# Reading the interface of a minibinder for a Listeria DNA glycosylase

The starting design is a helical minibinder of 76 residues, modelled against a putative 3-methyladenine DNA glycosylase from Listeria. Every structure and binding outcome here comes from computation, and none has been measured.

Target sequence: MEAMITKEFFESKTTIELARDILGMRLVHQTNEGLLSGLIVETEAYLGATDMAAHSFQNLRTKRTEVMFSSPGTIYMYQMHRQVLLNFITMPKGIPEAILIRAIEPDEQAKQQMTQNRHGKTGYELTNGPGKLTQALGLSMQDYGKTLFDSNIWLEEAKLPHLIEATNRIGVPNKGIATHYPLRFTVKGSPYISGQRKNSIRTGIWK

Starting binder sequence: RVEEAFEVIQELLNNGKIDIAETIMLVNALAISLSLMGDAIDYEEIKLDMQDFMRQFGFSSEAIEALGEFMDERFS

Predicted structure:
């Protein structure tokens, strides 16, 4: 059994470091139907509005906003355009930041159940997108607020990427409430990366 | 045009429809909605995504309607 990732791991790192360092880790969901898992190959860091975080916004913590004040490693699930999205709260230095998991490489032993969860989809389309991977893993809105350290959902050390690519989204202004553009990180060459499979390779992806 | 969508969130804050913590939630949600769309950005769909997000987290109907109005003013 590979080493489980601890709360201390999340607490000791910035959101950008976490988004890079969890690439190649195994995301695991223990279900009644078995263990569903895969290697994280694409993440995206969301750094919030850091200039606004200089204000004391702890006094604005409400039931509605409480998840943004949750400890690092809290699972932040929500639905957007019928896609259930998996985010991890990072909250470095009390700043509400998060990581979106965008794609995984499914473990071979989990593919049969994932195909059933994905209504017969196979191949790279099984898990090459943020809504696809949550469906394949059997994750739902019921998992909102769990942590990676005391639940049936966790991370394990597994493989190390040979190379990591970092890309920026274009068009977001670098001022006001939009001063931090999301940073996307990928395991270079993985065919499971969402949206674009240019120059994917089958070997040498992992160290 | 992407900047104008973030300005809608700023306008909600400036008009007292949301607080600072809610603003940060909406900034992250908007960034994710854009991330899901990639190169084919549809601002009507962004509006619906944001309003659905706000409903999931219990934002007031006043704030949800205001987001719709401010989006429509800029993108319709």
């Amino acid at each position: 059994m590979e080493a489980m990732i601890t709360k201390e791991f999340f607490e000791s790192k910035t959101t950008i470091e976490l988004a890079r360092d969890i690439l190649g880790m195994r995301l695991v969901h223990q279900t009644n139907e078995g263990l569903l898992s895969g290697l994280i190959v694409e993440t995206e860091a969301y750094l919030g509005a850091t200039d606004m975080a200089a204000h004391s916004f702890q006094n604005l913590r409400t039931k509605r906003t409480e998840v943004m004040f949750s400890s690092p490693g809290t699972i932040y699930m929500y639905q957007m355009h019928r896609q259930v999205l998996l985010n991890f709260i990072t909250m470095p230095k009390g700043i509400p930041e998060a990581i979106l998991i965008r794609a995984i490489e499914p473990d071979e032993q989990a593919k049969q159940q994932m195909t059933q969860n994905r209504h017969g989809k196979t191949g790279y389309e099984l898990t090459n997108g943020p809504g696809k991977l949550t469906q394949a893993l059997g994750l739902s809105m019921q998992d909102y607020g769990k942590t990676l350290f005391d639940s049936n959902i966790w991370l394990e050390e597994a493989k190390l990427p040979h190379l990591i690519e970092a890309t920026n989204r274009i068009g977001v202004p670098n001022k006001g409430i939009a001063t931090h553009y999301p940073l996307r990180f990928t395991v270079k060459g993985s065919p499971y990366i969402s949206g674009q499979r240019k120059n994917s390779i089958r070997t040498g992806i992992w160290k | 045009r992407v900047e104008e969508a973030f300005e809608v969130i700023q306008e909600l804050l400036n008009n007292g429809k949301i607080d600072i913590a809610e603003t940060i939630m909406l900034v992250n949600a908007l960034a994710i909605s854009l991330s899901l769309m990639g190169d084919a950005i549809d601002y009507e769909e962004i509006k619906l995504d944001m309003q659905d997000f706000m409903r999931q987290f219990g934002f007031s109907s006043e704030a949800i309607e205001a987001l719709g109005e401010f989006m429509d003013e800029r993108f319709s």

The binder's second helix supplies much of the interface. Its early residues lie against target Met52, Leu60 and Thr65, while farther along Ile32 meets target Tyr46 and Tyr78, and Ser35 hydrogen bonds to a group of charged side chains. The first helix rests on the target loop around Ile177, and the third lies along target Tyr76 to His81.

Each mutant carries one replacement and is compared with the reference, the best design so far.

## Phe57Leu

Problem: Would Phe57Leu, in the third helix, likely compromise the binder's hold on the target?

Solution: Unlikely; the predicted hold stays about the same. Binder Phe57 lies against target Tyr76, Tyr78 and Tyr144, and its backbone hydrogen bonds to Arg64. Leucine only grazes Arg64 and Tyr144, while binder Asn28 gains a hydrogen bond to the backbone of target Pro96. The aromatic contacts may be dispensable, or their loss may be offset. Phenylalanine stays.

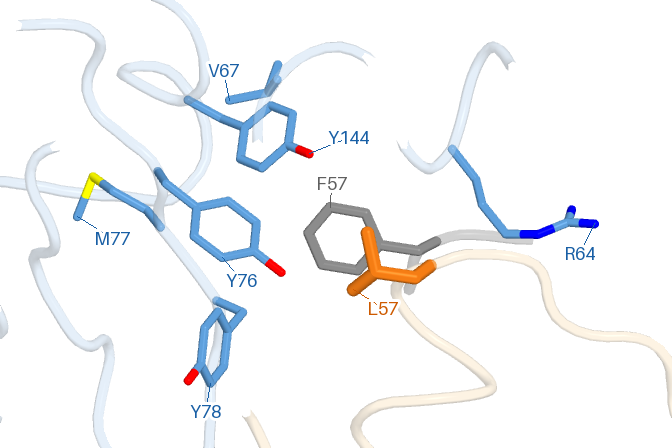
Phe57Leu, with the old side chain gray, the new one orange, and target residues including Arg64, Tyr76, Tyr78 and Tyr144 blue. Each close-up shows one of several predicted models, with close polar atoms joined by dashes; the text counts only contacts that most of the models share.

## Ala21Arg

Problem: Does Ala21Arg, early in the second helix, bring about stronger predicted binding than the reference has?

Solution: No; predicted binding roughly matches the reference. Alanine touches target Leu60 and Thr65, whereas arginine reaches Leu60, Thr62 and Phe69. Binder Ile24 and Asn28 gain contacts, but Glu22, Gly58 and Phe59 lose some with target Arg64. The changes plausibly cancel, and alanine stays.

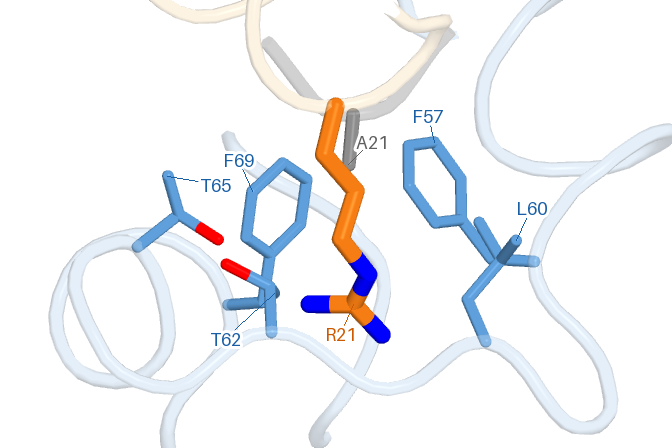
Ala21Arg beside target Leu60, Thr62, Thr65 and Phe69.

## Asn28Leu

Problem: Is the Asn28Leu mutant likely to gain or lose affinity?

Solution: It is predicted to lose affinity. Asn28, midway along the second helix, only brushes target Tyr46, Gly48, Met68 and Pro96, yet with leucine the binder cannot be placed reliably. A polar amide may suit the nearby target backbone better than a hydrocarbon does. Asparagine is kept.

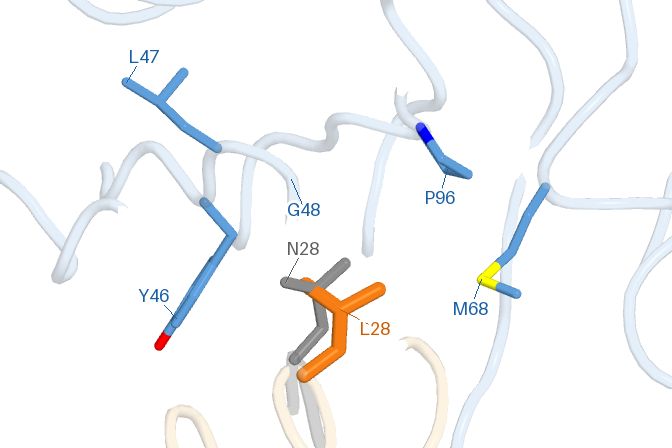
Asn28Leu among target Tyr46, Gly48, Met68 and Pro96.

## Ala31Gln

Problem: How would you describe the impact of Ala31Gln on binding?

Solution: Negligible, the prediction suggests. Alanine, in the second helix, touches target Tyr46 and Pro182. Glutamine keeps only Tyr46, and binder Met25 picks up target Arg64. There seems to be room for a longer side chain but no reward for it, so the reference stands.

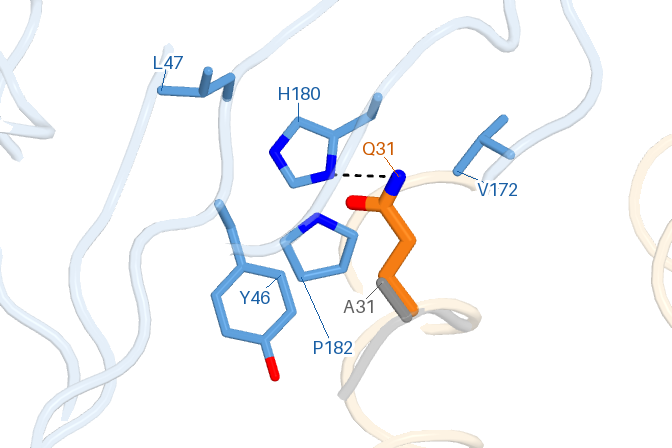
Ala31Gln near target Tyr46, Val172 and Pro182.

## Leu13Tyr

Problem: Could you help check whether the Leu13Tyr mutant is expected to bind better than the reference?

Solution: The two are predicted to be on par. Leu13, in the first helix, just reaches target Met52, and tyrosine finds no lasting partner. Binder Asn28 gains contact with target Met68 and a hydrogen bond to the Pro96 backbone, without evident benefit. Position 13 appears peripheral, and leucine stays.

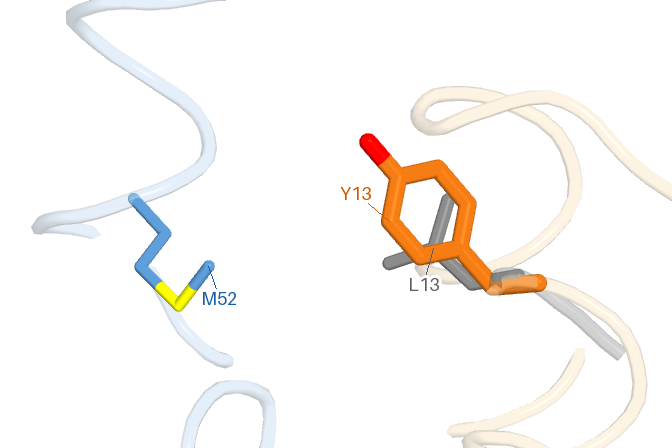
Leu13Tyr with target Met52.

## Ser35Trp

Problem: Would Ser35Trp likely compromise the binder's hold?

Solution: Yes, the hold is predicted to loosen. Ser35, in the second helix, hydrogen bonds to target Glu44, Arg102 and Arg184. The mutant has no dependable bound arrangement, probably because a bulky indole can neither fit among these charged groups nor reproduce the hydroxyl's bonds. Serine is kept.

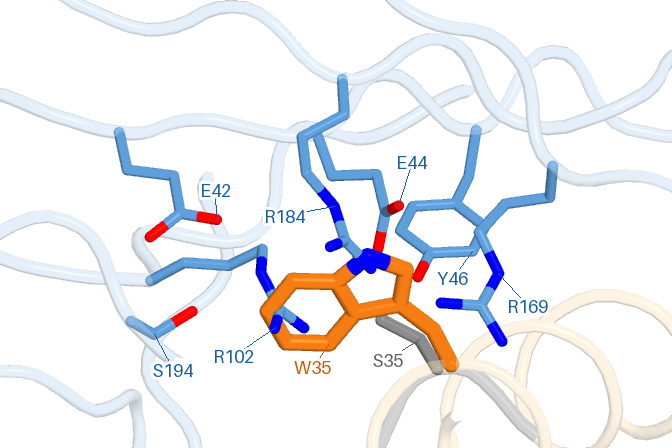
Ser35Trp, overlaid on the reference pose, with target Glu44, Arg102 and Arg184.

## Ala21Phe

Problem: Does Ala21Phe bring about stronger predicted binding?

Solution: No, predicted binding weakens. Alanine sits against target Leu60 and Thr65, but with phenylalanine the binder's placement becomes uncertain. Since arginine is tolerated here, size alone is a poor explanation; a rigid ring may be unable to bend away as a flexible chain can. Alanine remains.

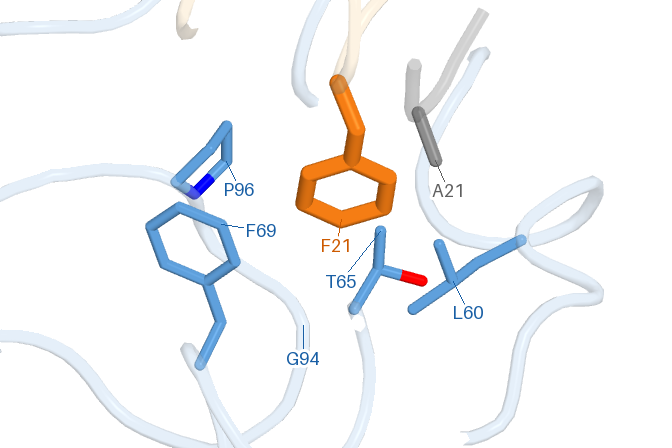
Ala21Phe near target Leu60, Thr65, Phe69 and Pro96.

## Glu3Val

Problem: Is the Glu3Val mutant likely to gain or lose affinity?

Solution: Likely neither; computed affinity holds. At the start of the first helix, glutamate and valine both lean on target Pro173. That contact apparently needs no charge, and the reference is unchanged.

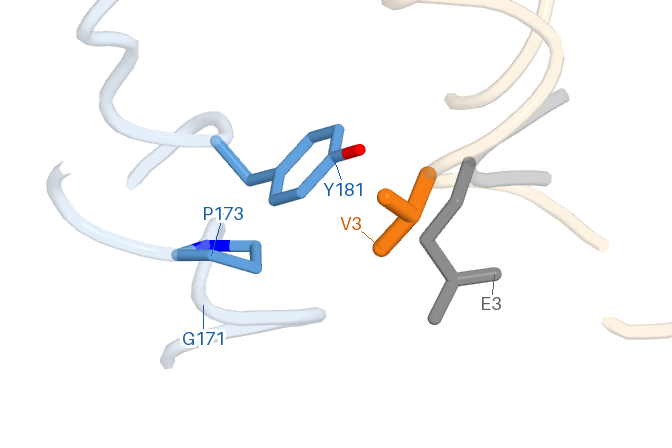
Glu3Val beside target Gly171, Pro173 and Tyr181.

## Ile32Trp

Problem: How would you describe the impact of Ile32Trp on binding?

Solution: Negative, according to the prediction. Isoleucine, in the second helix, nestles against target Tyr46 and Tyr78. With tryptophan no trustworthy pose emerges, which suggests that the space by these rings cannot take so large a side chain. The replacement is dropped.

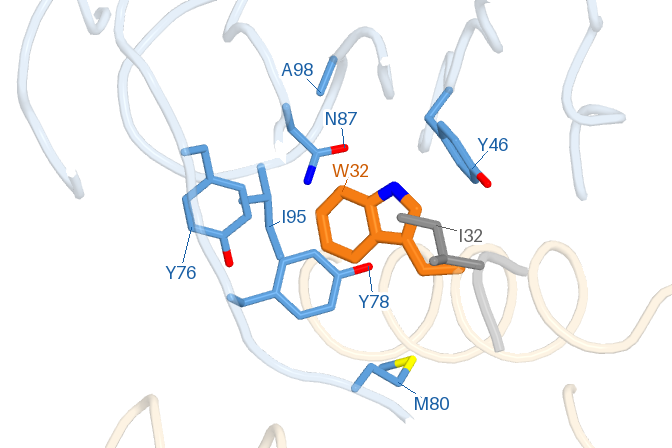
Ile32Trp among target Tyr46, Tyr78, Met80 and Asn87.

## Glu3Asp

Problem: Is the Glu3Asp mutant expected to be a better binder than the reference?

Solution: No, they are modelled as about equal. Aspartate keeps the contact with target Pro173 and adds packing and a salt bridge with Lys175. Exposed salt bridges often yield little because water competes for both charges, which may apply here. Glutamate stays.

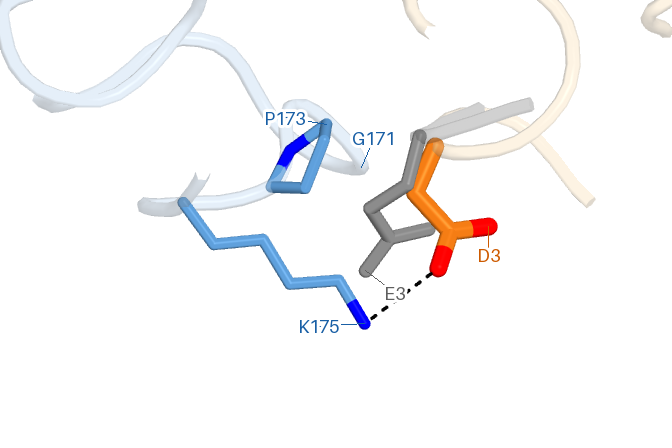
Glu3Asp beside target Gly171, Pro173 and Lys175.

## Ile20Glu

Problem: Would Ile20Glu likely compromise the binder's hold?

Solution: Unlikely; the predicted hold becomes far tighter. Both side chains lie against target Met52 and Leu60, and the only contact gained is between binder Met25 and target Arg64. These contacts do not explain so large a gain. One possibility is that glutamate steadies the start of the second helix, where negative charge is generally favorable. This mutant becomes the reference.

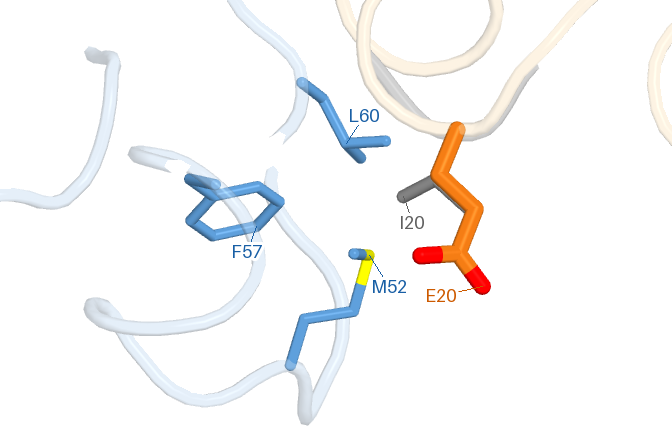
Ile20Glu with target Met52, Phe57 and Leu60.

## Ile24Ser

Problem: Does Ile24Ser bring about stronger predicted binding than the reference, which now carries Glu20?

Solution: Yes, stronger binding is predicted. Isoleucine, in the second helix, touches target Phe57 and Pro96. Serine keeps Pro96 and hydrogen bonds to the backbone of target Ala49. Binder Thr23 and Asn28 gain contact with target Met52 and Tyr46, respectively, while binder Phe57 loses its backbone bond to target Arg64. A small hydroxyl may let the helix settle against this loop. Ser24 is carried forward.

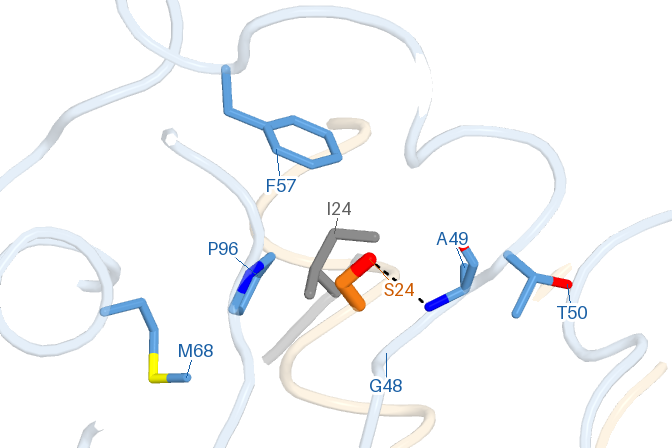
Ile24Ser near target Gly48, Ala49, Phe57 and Pro96.

## Ala21Leu

Problem: Is the Ala21Leu mutant likely to gain or lose affinity?

Solution: It is expected to lose affinity. Leucine keeps target Leu60 and Thr65 and adds target Phe57 and Phe69. Binder Ile32 and Met37 gain target Met80 and His81, respectively, while binder Phe59 loses target Arg64. Extra contacts need not mean a better fit: like phenylalanine, leucine may wedge into this patch and disturb how the helix sits. Alanine is retained.

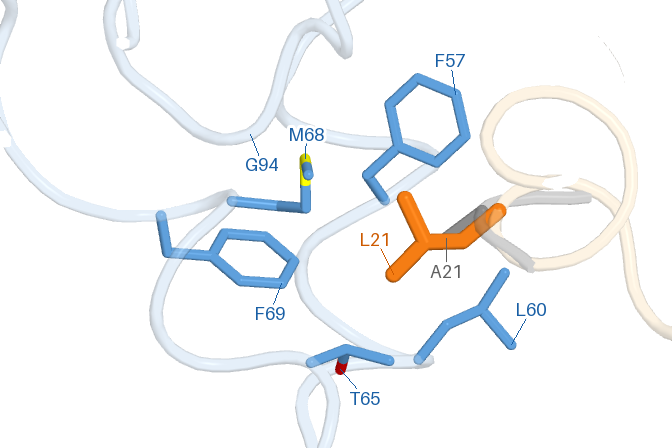
Ala21Leu among target Phe57, Leu60, Thr65 and Phe69.

## Ile32Gln

Problem: How would you describe the impact of Ile32Gln on binding?

Solution: Positive, the prediction indicates. In the current reference, isoleucine rests only on target Tyr46. Glutamine keeps that contact, reaches Leu100 and hydrogen bonds to Tyr78 and Asn87. A slender amide seems to satisfy polar groups that isoleucine cannot, without tryptophan's bulk. Gln32 joins Glu20 and Ser24 in the reference.

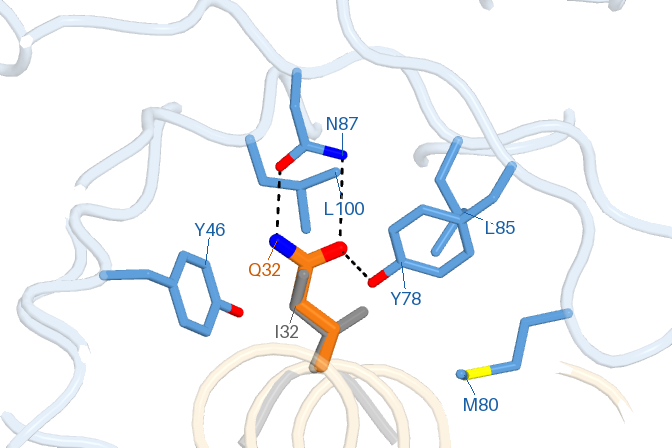
Ile32Gln among target Tyr46, Tyr78, Asn87 and Leu100.

## Phe57Asp

Problem: Would you expect the Phe57Asp mutant to be a better binder than the reference?

Solution: No, it is predicted to be a poorer one. Binder Phe57 contacts target Tyr76, Tyr78 and Tyr144. Aspartate touches and hydrogen bonds to Tyr76 alone, and binder Asp19 loses target Leu60. Given that leucine is tolerated in the starting design, this patch probably prefers a nonpolar partner to a short, charged one. Phenylalanine stays.

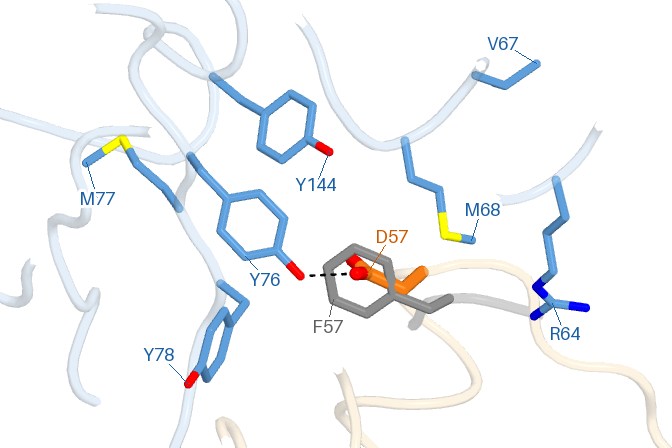
Phe57Asp beside target Arg64, Tyr76, Tyr78 and Tyr144.

## Ile20Glu/Ile24Ser/Ile32Gln

The best design overall is Ile20Glu/Ile24Ser/Ile32Gln. It is predicted to bind far better than the starting design, and its interface is modelled with confidence.

Final binder sequence: RVEEAFEVIQELLNNGKIDEAETSMLVNALAQSLSLMGDAIDYEEIKLDMQDFMRQFGFSSEAIEALGEFMDERFS

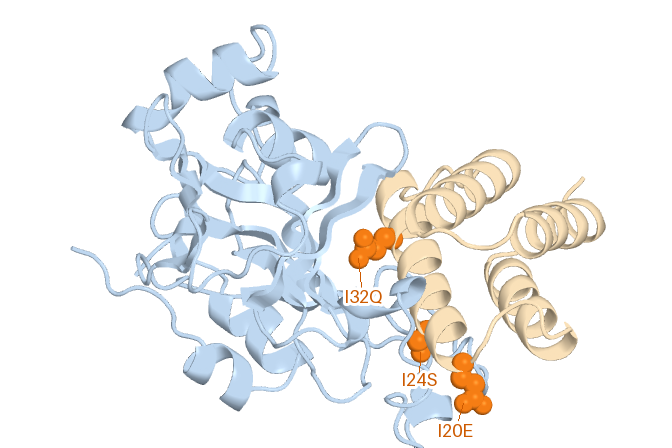
The final complex, with the target pale blue, the binder pale orange and the side chains of Ile20Glu/Ile24Ser/Ile32Gln as orange spheres.

## What this target wants from a binder

The predictions favor a second helix that presents small or slender polar side chains. In the final model, binder Ser24 bonds to the backbone of target Ala49, and Asn28 to that of target Gly48 and Pro96. Binder Gln32 pairs with target Tyr78 and Asn87, and Ser35 with target Glu44, Arg102 and Arg184. Glutamate at binder position 20 gives the largest predicted gain, though its cause is uncertain.

Around this core, the predictions favor keeping alanine at binder position 21, where arginine is also tolerated, and a nonpolar residue at 57, facing the target's tyrosines. The replacements tried at 3, 13 and 31 make little difference. The choices predicted to weaken binding, and so to avoid, are large hydrophobic residues at 21, leucine at 28, tryptophan at 32 or 35, and aspartate at 57.